Editing a nanobody against an acyl carrier protein

The surface this nanobody covers is made of helices and a short loop on an acyl carrier protein from Micromonosporaceae. It mixes acidic and polar side chains with nonpolar patches.

Target sequence: MSQLTIADLAELLRSTTGSGERVTDYGAFAQTEFAELGYDSLALLEAASRLQREHGVTLSDLEISELHTPGELLALVQSRTVGAA

Starting nanobody: QVQLVESGGGSVQAGGSLRLSCAASGQFSPSASFGWFRQAPGKEREGVAALLVRFNIKYYADSVKGRFTVSLDNAKNTVYLQMNSLKPEDTALYYCAAVNKSPYDYLEPSSYDYWGQGTQVTVSA

In silico complex, binder last:
């Protein structure tokens, strides 16, 4: 697998906050705003830090501030992940 | 509430170029995504290119990378697909699609709610 999936991001976010709630509908998850999912700006900053450490993906402060949904985060991550062809 | 109308299809010889337009009407959220899809006779509809508006992030199928470019003109509310170095295997009915939210697979047809009627592209050898 050369790219992160929505499932990978769901687990990364869940583990960052320590929430026990897991995603059962990735379509709904991807389209729901982070605030409605219970993720605040601290959680997003921690997730961004893990993405940098574990996957080499760097998000700017502006991009983090403009993120609204996991689907948008997925797109940013995938656009910056150097995939093995 | 969203209507999509494609135009710009036609016949061209291999190596040629075409630009498809998709005029969109209605209200789109800042999280909107647009996609271009194609279907050749006897094949399944496949994703060609997609655009997430908020971050201007573009996806391309491997078969078209480096040859096709998706773009948005916000003033005209129009999505374009610039197709260069066309090959006979690019022959298909091309569809514009949109969704007012962020999907998790931007090239998957089931991620999109609104569809145009399609425009034919034919590339002769």
């Amino acid at each position: 697998m050369s790219q992160l999936t929505i499932a990978d991001l769901a687990e990364l976010l869940r583990s960052t906050t320590g929430s026990g709630e897991r995603v059962t509908d990735y379509g709904a998850f991807a389209q729901t705003e982070f605030a409605e999912l219970g993720y605040d700006s601290l959680a997003l900053l921690e997730a961004a830090s893990r993405l940098q450490r574990e996957h080499g993906v760097t998000l700017s402060d502006l991009e983090i501030s403009e993120l609204h949904t996991p689907g948008e985060l997925l797109a940013l991550v995938q656009s910056r992940t150097v995939g093995a062809a | 509430q969203v209507q999509l109308v494609e135009s710009g299809g036609g016949s061209v010889q291999a190596g040629g170029s075409l630009r498809l337009s998709c005029a969109a009407s209605g209200q789109f959220s800042p999280s909107a995504s647009f996609g271009w899809f194609r279907q050749a006779p006897g094949k399944e509809r496949e994703g060609v290119a997609a655009l997430l508006v908020r971050f201007n992030i573009k996806y391309y199928a491997d078969s078209v990378k480096g040859r096709f470019t998706v773009s948005l003109d916000n003033a005209k509310n129009t999505v374009y697909l610039q197709m260069n170095s066309l090959k006979p295997e690019d022959t298909a009915l091309y569809y514009c699609a949109a969704v007012n939210k962020s999907p998790y697979d931007y090239l998957e047809p089931s991620s999109y709610d609104y569809w145009g009627q399609g425009t034919q592209v034919t590339v002769s050898a």

All structures and binding effects described here are computed predictions, and none is measured in a laboratory. Residues are numbered sequentially along each chain, without an antibody numbering scheme.

At the start, the nanobody's three binding loops all meet the target. Ser31 in CDR1 hydrogen bonds to target Glu72. CDR2 lies over the target stretch from Glu63 to Ser79, while CDR3 reaches from around target Gly71 to Ile6, Tyr26 and Gln31. Each design edits the parent sequence, meaning the best nanobody so far.

Design 1. What does V99L do to predicted affinity for the target?

Result: It raises it. Val99 in CDR3 has no stable contact with the target, whereas leucine rests against target Gln31. One extra carbon probably lets the side chain span a small gap while staying nonpolar. V99L becomes part of the parent sequence.

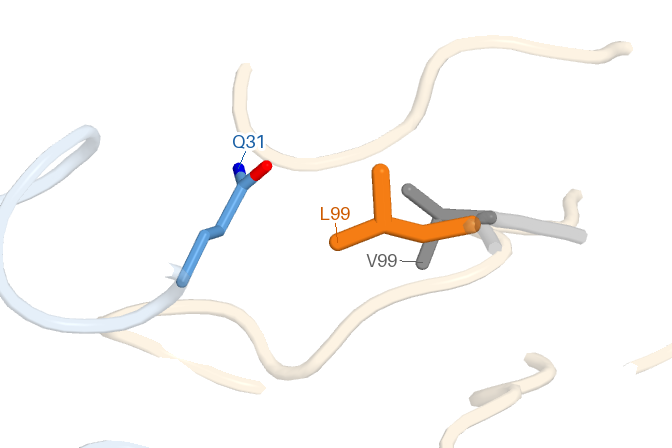
V99L beside target Gln31, with the old side chain gray, the new one orange and target residues blue, as in all the close-ups. The close-ups each come from a single predicted structure, whose polar contacts are dashed; the discussion ignores those that don't recur across predictions.

Design 2. Suppose only variants predicted to improve binding are worth making. Does S102A qualify?

Result: It does not; predicted binding falls sharply. Ser102 in CDR3 hydrogen bonds to target Thr69 and the backbone of Ala30, and sits against Gly71 and Glu72. With alanine, the nanobody cannot be placed reliably on the target. The edit removes only a hydroxyl group, which suggests that these hydrogen bonds anchor the loop. The parent sequence keeps its serine.

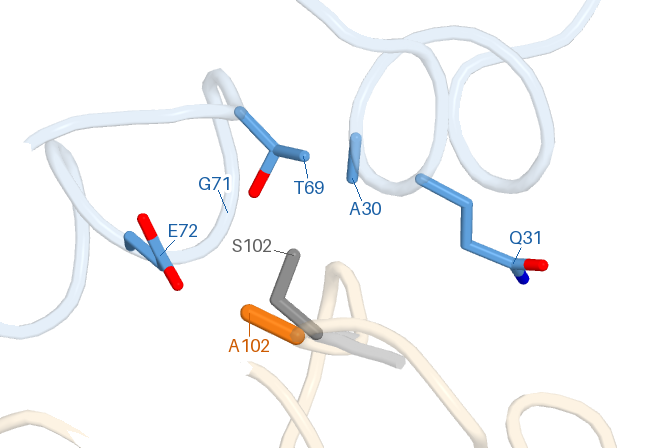
S102A with target Ala30, Gln31, Thr69, Gly71 and Glu72.

Design 3. Where does a variant with S31R, R54K and K101G stand relative to the parent sequence?

Result: Ahead of it in predicted binding. Binder position 31 trades its hydrogen bond to target Glu72 for a salt bridge with Glu33 and contact with His68. In CDR2, Lys54 keeps the salt bridge that arginine makes with target Glu72 and adds hydrogen bonds to His68 and the backbone of Glu66. In CDR3, Gly101 gives up most of lysine's contact with target Gln31, while Tyr106 gains contact with target Leu74.

Long, positive side chains plausibly suit this acidic area, but no single edit can take the credit. All three carry forward.

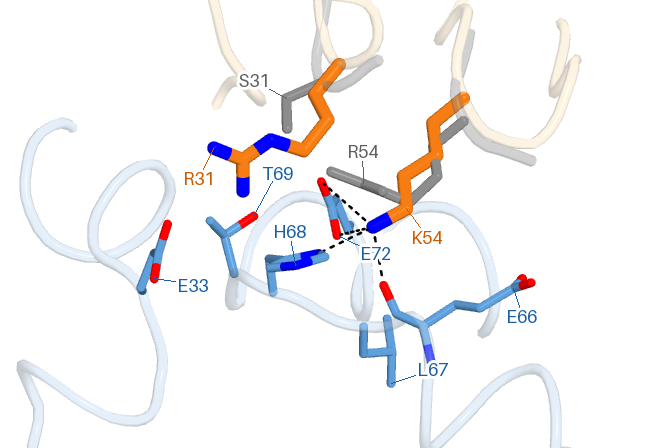
R54K and S31R with target Glu33, Glu66, His68 and Glu72.

Design 4. What do R31W and D105A together do to affinity?

Result: They lower predicted affinity a great deal. In the parent sequence, binder Arg31 pairs with target Glu33 and touches His68, while Asp105 in CDR3 only grazes target Leu74. The variant has no dependable binding position. Tryptophan cannot form arginine's salt bridge, which may matter, although losing the aspartate could also disturb CDR3. Neither edit is kept.

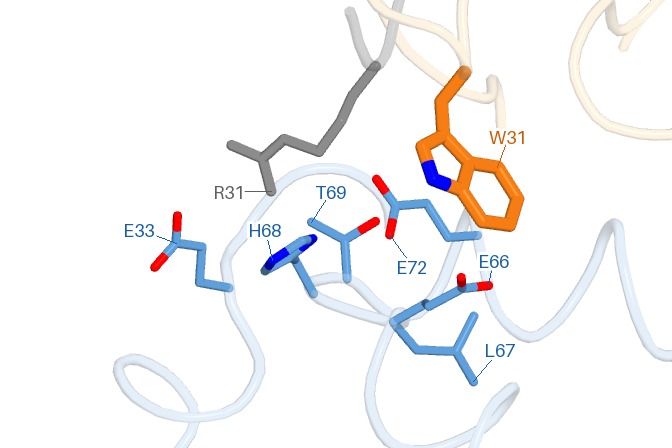
R31W with target Glu33, Glu66, His68 and Glu72.

Design 5. Does the combination of R31S, L52F and Y104D qualify as an improvement?

Result: No; modelled binding drops steeply. Binder Ser31 returns to a hydrogen bond with target Glu72, and the salt bridge to Glu33 goes. Phe52 in CDR2 keeps leucine's contact with target Glu72 and adds Ala75. Asp104 in CDR3 lies against target Ile6, Tyr26 and Gly27, just as tyrosine does. Elsewhere, binder Lys54 loses its hydrogen bond to target His68, and binder Tyr59 leaves target Ala75.

Touching the same residues need not be equally favorable: a charged aspartate on a largely nonpolar patch probably pays a price for shedding water. The other edits may contribute too, and all are dropped.

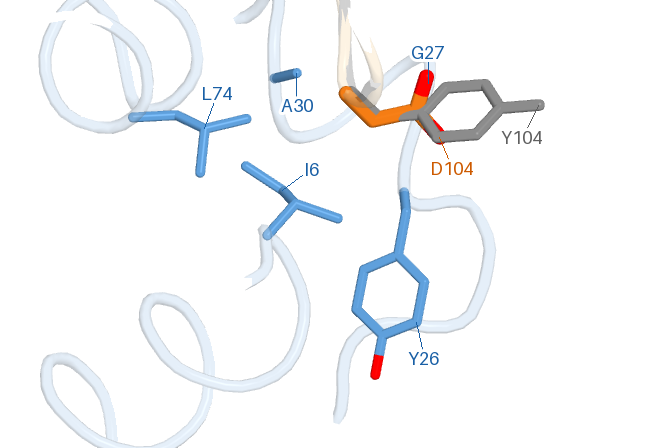
Y104D with target Ile6, Tyr26, Gly27, Ala30 and Leu74.

Design 6. How does the E108A variant compare with the parent sequence?

Result: About level in predicted binding. Neither glutamate nor alanine at this CDR3 position holds a lasting contact with the target, so the side chain seems to matter little here. Binder Tyr106 loses its contact with target Leu74 at no evident cost. The parent sequence stays as it is.

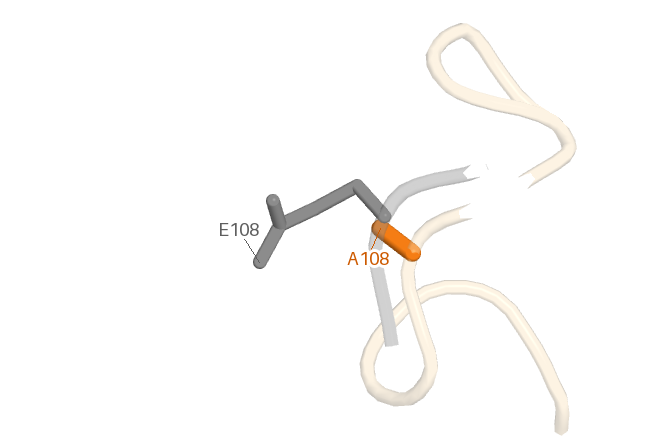
E108A, with no target residue near enough to be drawn.

Design 7. What happens to affinity with K54W and Y59L?

Result: It is predicted to rise. Binder Lys54 has a salt bridge to target Glu72 and hydrogen bonds to His68 and the Glu66 backbone, whereas tryptophan merely brushes Glu66. However, binder Arg31 leaves target Glu33 and takes over those same interactions. Further along CDR2, Leu59 gives up tyrosine's hydrogen bond to target Gln78 and its contact with Ala75, and lies against Gln78 and Ser79 on the helix.

The shift of Arg31 may explain why the lysine can be spared, though the contacts do not show which edit brings the gain. Both enter the parent sequence.

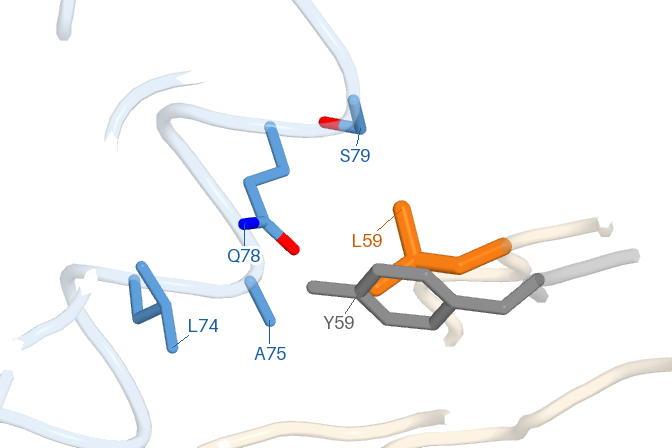
Y59L with target Leu74, Ala75, Gln78 and Ser79.

Design 8. With a budget only for stronger binders, does L52R make the cut?

Result: It does not; expected binding is far weaker. Binder Leu52 sits against target Glu72 and Ala75, and with arginine no trustworthy complex emerges. A positive charge near Glu72 might look attractive, but that glutamate already pairs with binder Arg31, and the space may suit a shorter, nonpolar side chain. Leucine stays.

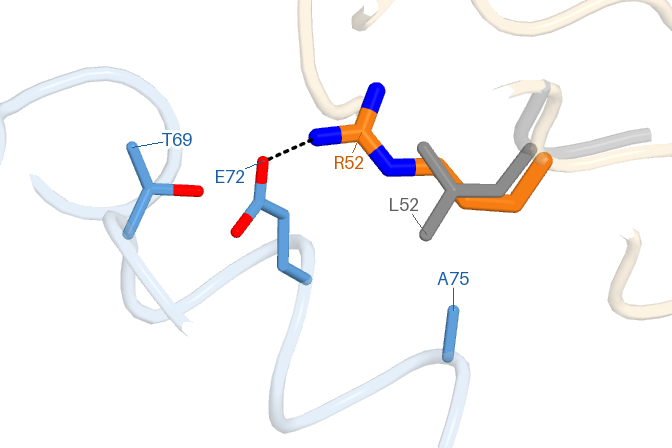
L52R with target Thr69, Glu72 and Ala75.

Design 9. Where do S102T and Y106F leave the nanobody relative to the parent sequence?

Result: Behind it in computed binding. Binder Thr102 preserves serine's hydrogen bonds to target Ala30 and Thr69. Binder Phe106 still covers target Gly71, Leu74 and Ala75, but lacks tyrosine's hydrogen bond to the Gly71 backbone. Ile57 in CDR2 also loses touch with target Ser79. The missing tyrosine hydroxyl is a plausible cause, although threonine's extra methyl group could share the blame. Both edits are set aside.

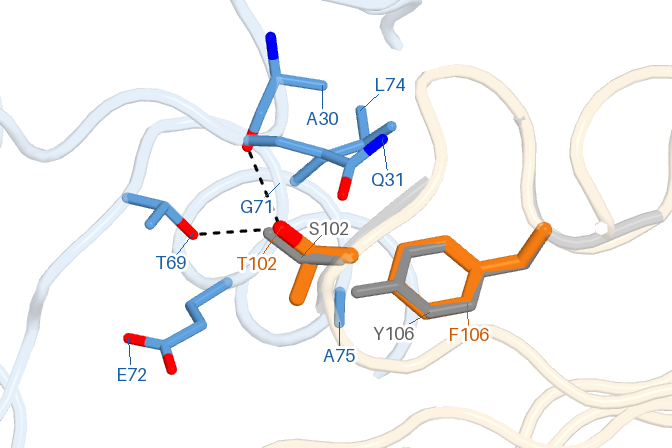
S102T and Y106F with target Ala30, Thr69, Gly71, Leu74 and Ala75.

Design 10. What do Y104H and Y106W do to affinity for the target?

Result: They lower it greatly in the prediction. Binder His104 meets target Ile6, Tyr26 and Gly27 as tyrosine does, with a smaller, more polar ring. Binder Trp106 loses the hydrogen bond to target Gly71 and the seat on Gly71, Leu74 and Ala75, and only skims Gln78. Binder Leu52 and Ile57 also lose contact with target Glu72 and Ser79, respectively. Tryptophan may be too bulky to lie close to this helix, though its effect is not isolated. The parent sequence keeps both tyrosines.

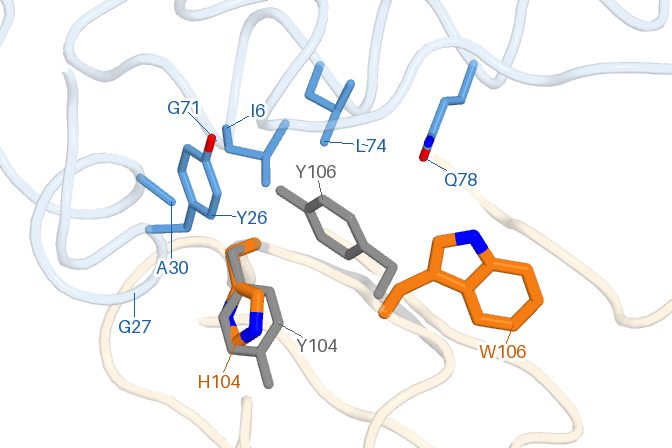
Y104H and Y106W with target Ile6, Tyr26, Gly27, Gly71, Leu74 and Gln78.

Design 11. If only improved binding counts, does R31Y with L99N qualify?

Result: No; predicted binding goes down by a wide margin. The edits remove binder Arg31, with its bonds to target Glu66, His68 and Glu72, and put a polar amide where binder Leu99 meets target Gln31. The variant's placement is too uncertain to read new contacts. Losing the charge, the nonpolar contact or both could be responsible. Neither edit carries forward.

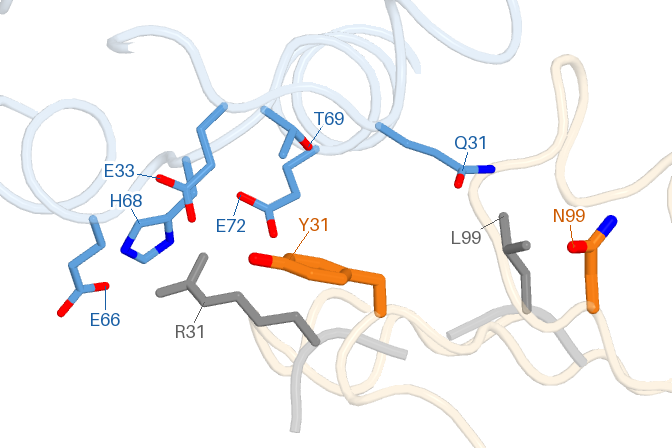
R31Y and L99N with target Gln31, Glu33, Glu66, His68 and Glu72.

Design 12. Where does the variant with R31S and Y106P stand?

Result: Far behind the parent sequence in modelled binding. No convincing bound arrangement appears. Serine lacks the reach and charge that binder Arg31 uses around target His68 and Glu72. Proline cannot supply binder Tyr106's aromatic face or its hydrogen bond to target Gly71, and it restricts the backbone. The starting nanobody docks with Ser31, so proline is the likelier disruption, but it is not tested alone. Both edits are discarded.

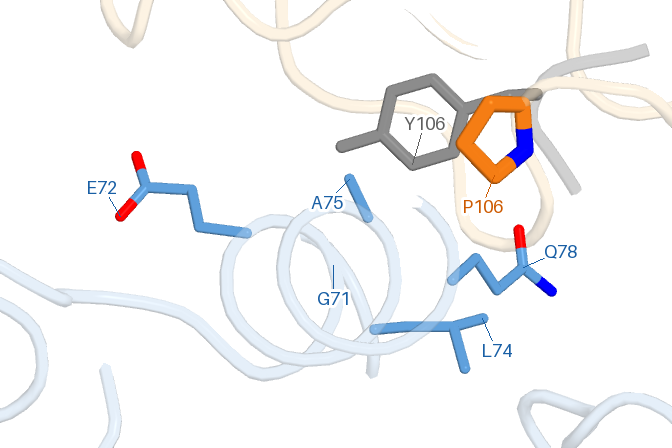
Y106P with target Gly71, Glu72, Leu74, Ala75 and Gln78.

Design 13. How does affinity respond to F55D, I57S and Y104I?

Result: Predicted affinity falls a long way. In the parent sequence, Phe55 in CDR2 lies across target Glu63, Glu66, Leu67, Glu72 and Leu76, and binder Ile57 covers target Ala75, Leu76 and Ser79. The variant cannot be positioned with confidence. Aspartate would probably be repelled by the glutamates, serine offers little nonpolar surface, and isoleucine at binder position 104 removes the ring next to target Tyr26. Their shares cannot be separated, and none is kept.

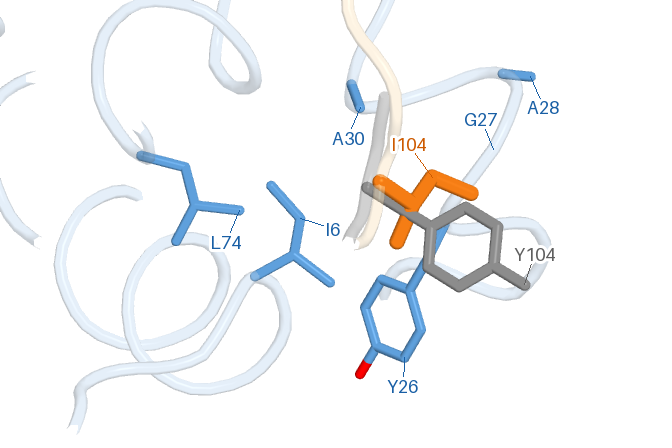
Y104I, laid onto the parent's pose, with target Ile6, Tyr26, Gly27 and Ala30.

Design 14. Does L59I with D105R earn a place in a budget reserved for improvements?

Result: It does not; binding is expected to weaken. Binder Leu59 touches target Gln78 and Ser79, while isoleucine keeps no regular contact, perhaps because it branches closer to the backbone. Binder Arg105 loses aspartate's faint contact with target Leu74 and finds no new partner on the target. Either edit could account for the decline, and the parent sequence is unchanged.

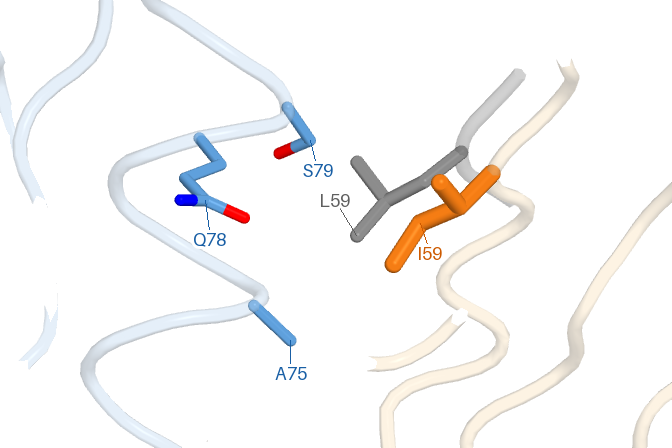
L59I with target Ala75, Gln78 and Ser79.

Design 15. How does a variant with F55H and L59M compare with the parent sequence?

Result: It is far behind in predicted binding. Binder His55 gains hydrogen bonds to target Glu72 and the Glu66 backbone, but loses phenylalanine's contacts with Glu63 and Leu76. Binder Met59 touches target Ala75 in place of Gln78 and Ser79. Binder Arg31 also loses packing against target Glu72, as does binder Ile57 against target Ser79. The new hydrogen bonds apparently fail to repay the lost packing, perhaps because those polar groups already bond well with water. Neither edit is adopted.

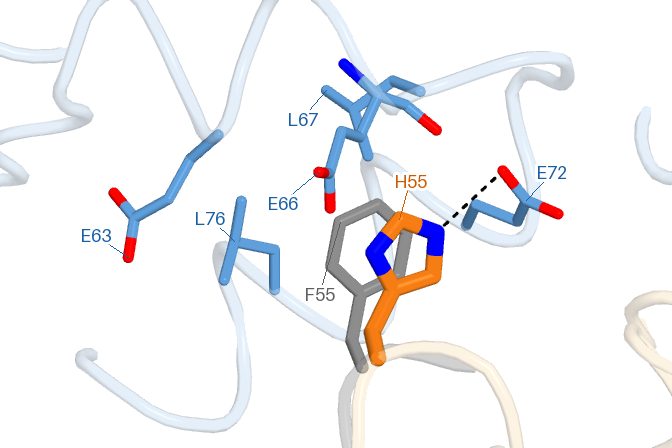
F55H with target Glu63, Glu66, Leu67, Glu72 and Leu76.

Design 16. What do S102R, D105Y and Y106V do to affinity?

Result: They lower computed affinity severely. The variant has no reliable docking position, so only the old contacts offer clues. Arginine is probably too large for binder Ser102's niche between target Ala30 and Thr69, and valine cannot reproduce binder Tyr106's hydrogen bond to target Gly71. Binder Asp105 hardly meets the target, leaving the role of its replacement unclear. The parent sequence stands.

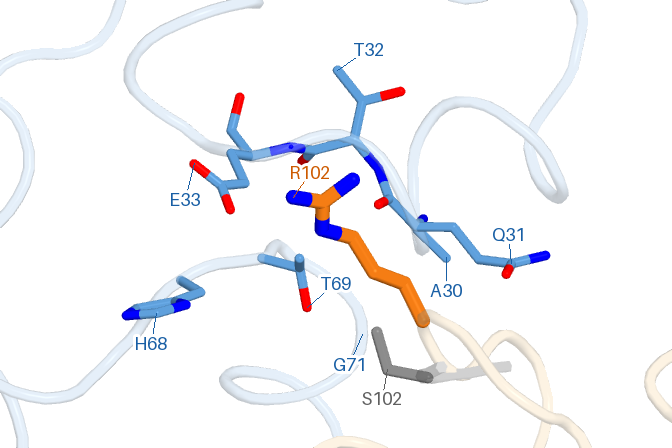
S102R, laid onto the parent's pose, with target Ala30, Gln31, Glu33, Thr69 and Gly71.

Design 17. Do L52R, N100Y and S102H together qualify as an improvement?

Result: They do not; predicted binding is much weaker. The bound arrangement is again uncertain. L52R, beside target Glu72 and Ala75, is already very damaging alone and could be enough. Histidine may also crowd the space binder Ser102 fills beside target Thr69. Asn100 in CDR3 only grazes target Gln31, and the effect of tyrosine there is unknown. None of these edits is kept.

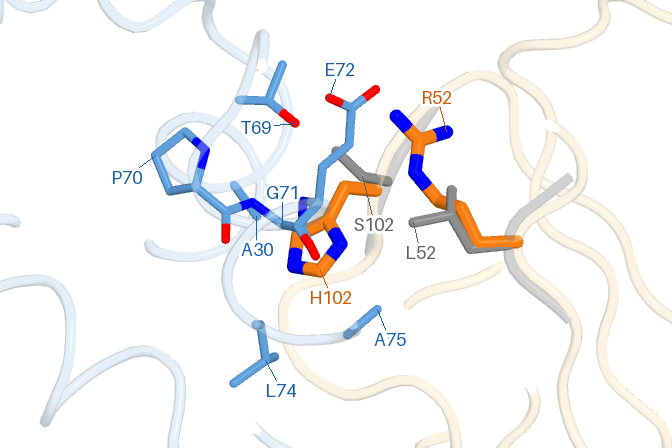
S102H and L52R, laid onto the parent's pose, with target Ala30, Thr69, Gly71, Glu72 and Ala75.

The best sequence overall is design 7, which differs from the start by S31R, R54W, Y59L, V99L and K101G. It is predicted to bind far better than the starting nanobody, and its interface is modelled with confidence.

Final nanobody: QVQLVESGGGSVQAGGSLRLSCAASGQFSPRASFGWFRQAPGKEREGVAALLVWFNIKLYADSVKGRFTVSLDNAKNTVYLQMNSLKPEDTALYYCAALNGSPYDYLEPSSYDYWGQGTQVTVSA

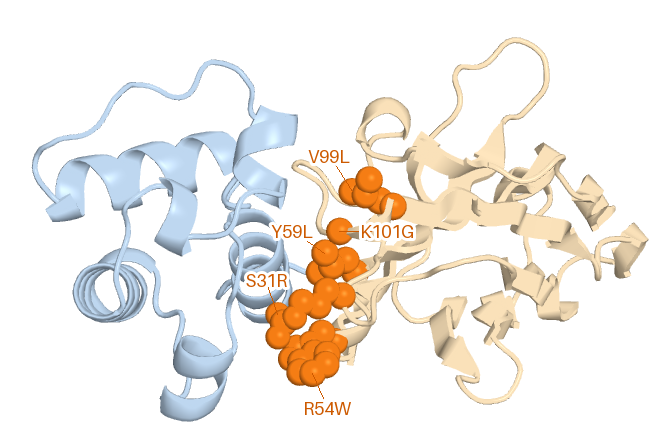
The whole final complex, with the target pale blue, the binder pale orange and the side chains that differ from the start as orange spheres.

In CDR3, the predictions favor a small hydroxyl side chain at position 102, where serine bonds to target Ala30 and Thr69. They also favor Tyr104 against the target patch of Ile6, Tyr26 and Gly27, and Tyr106 lying on the target helix with a hydrogen bond to Gly71. Leucine at binder position 99 reaches target Gln31 where valine does not.

In CDR1 and CDR2, they favor a long, positive side chain, Arg31, engaging target Glu66, His68 and Glu72, beside a nonpolar face of binder Leu52, Phe55, Ile57 and Leu59. The evidence is most direct for binder positions 52, 99 and 102, each edited alone; the other preferences are inferred from combined edits.

The predictions argue against removing the hydroxyl or adding bulk at binder position 102, placing arginine at 52, putting polar or charged side chains at 55, 57 or 104, and replacing Tyr106. Although the site is acidic, positive charge appears useful only where it reaches a partner without displacing close nonpolar packing or an existing anchor.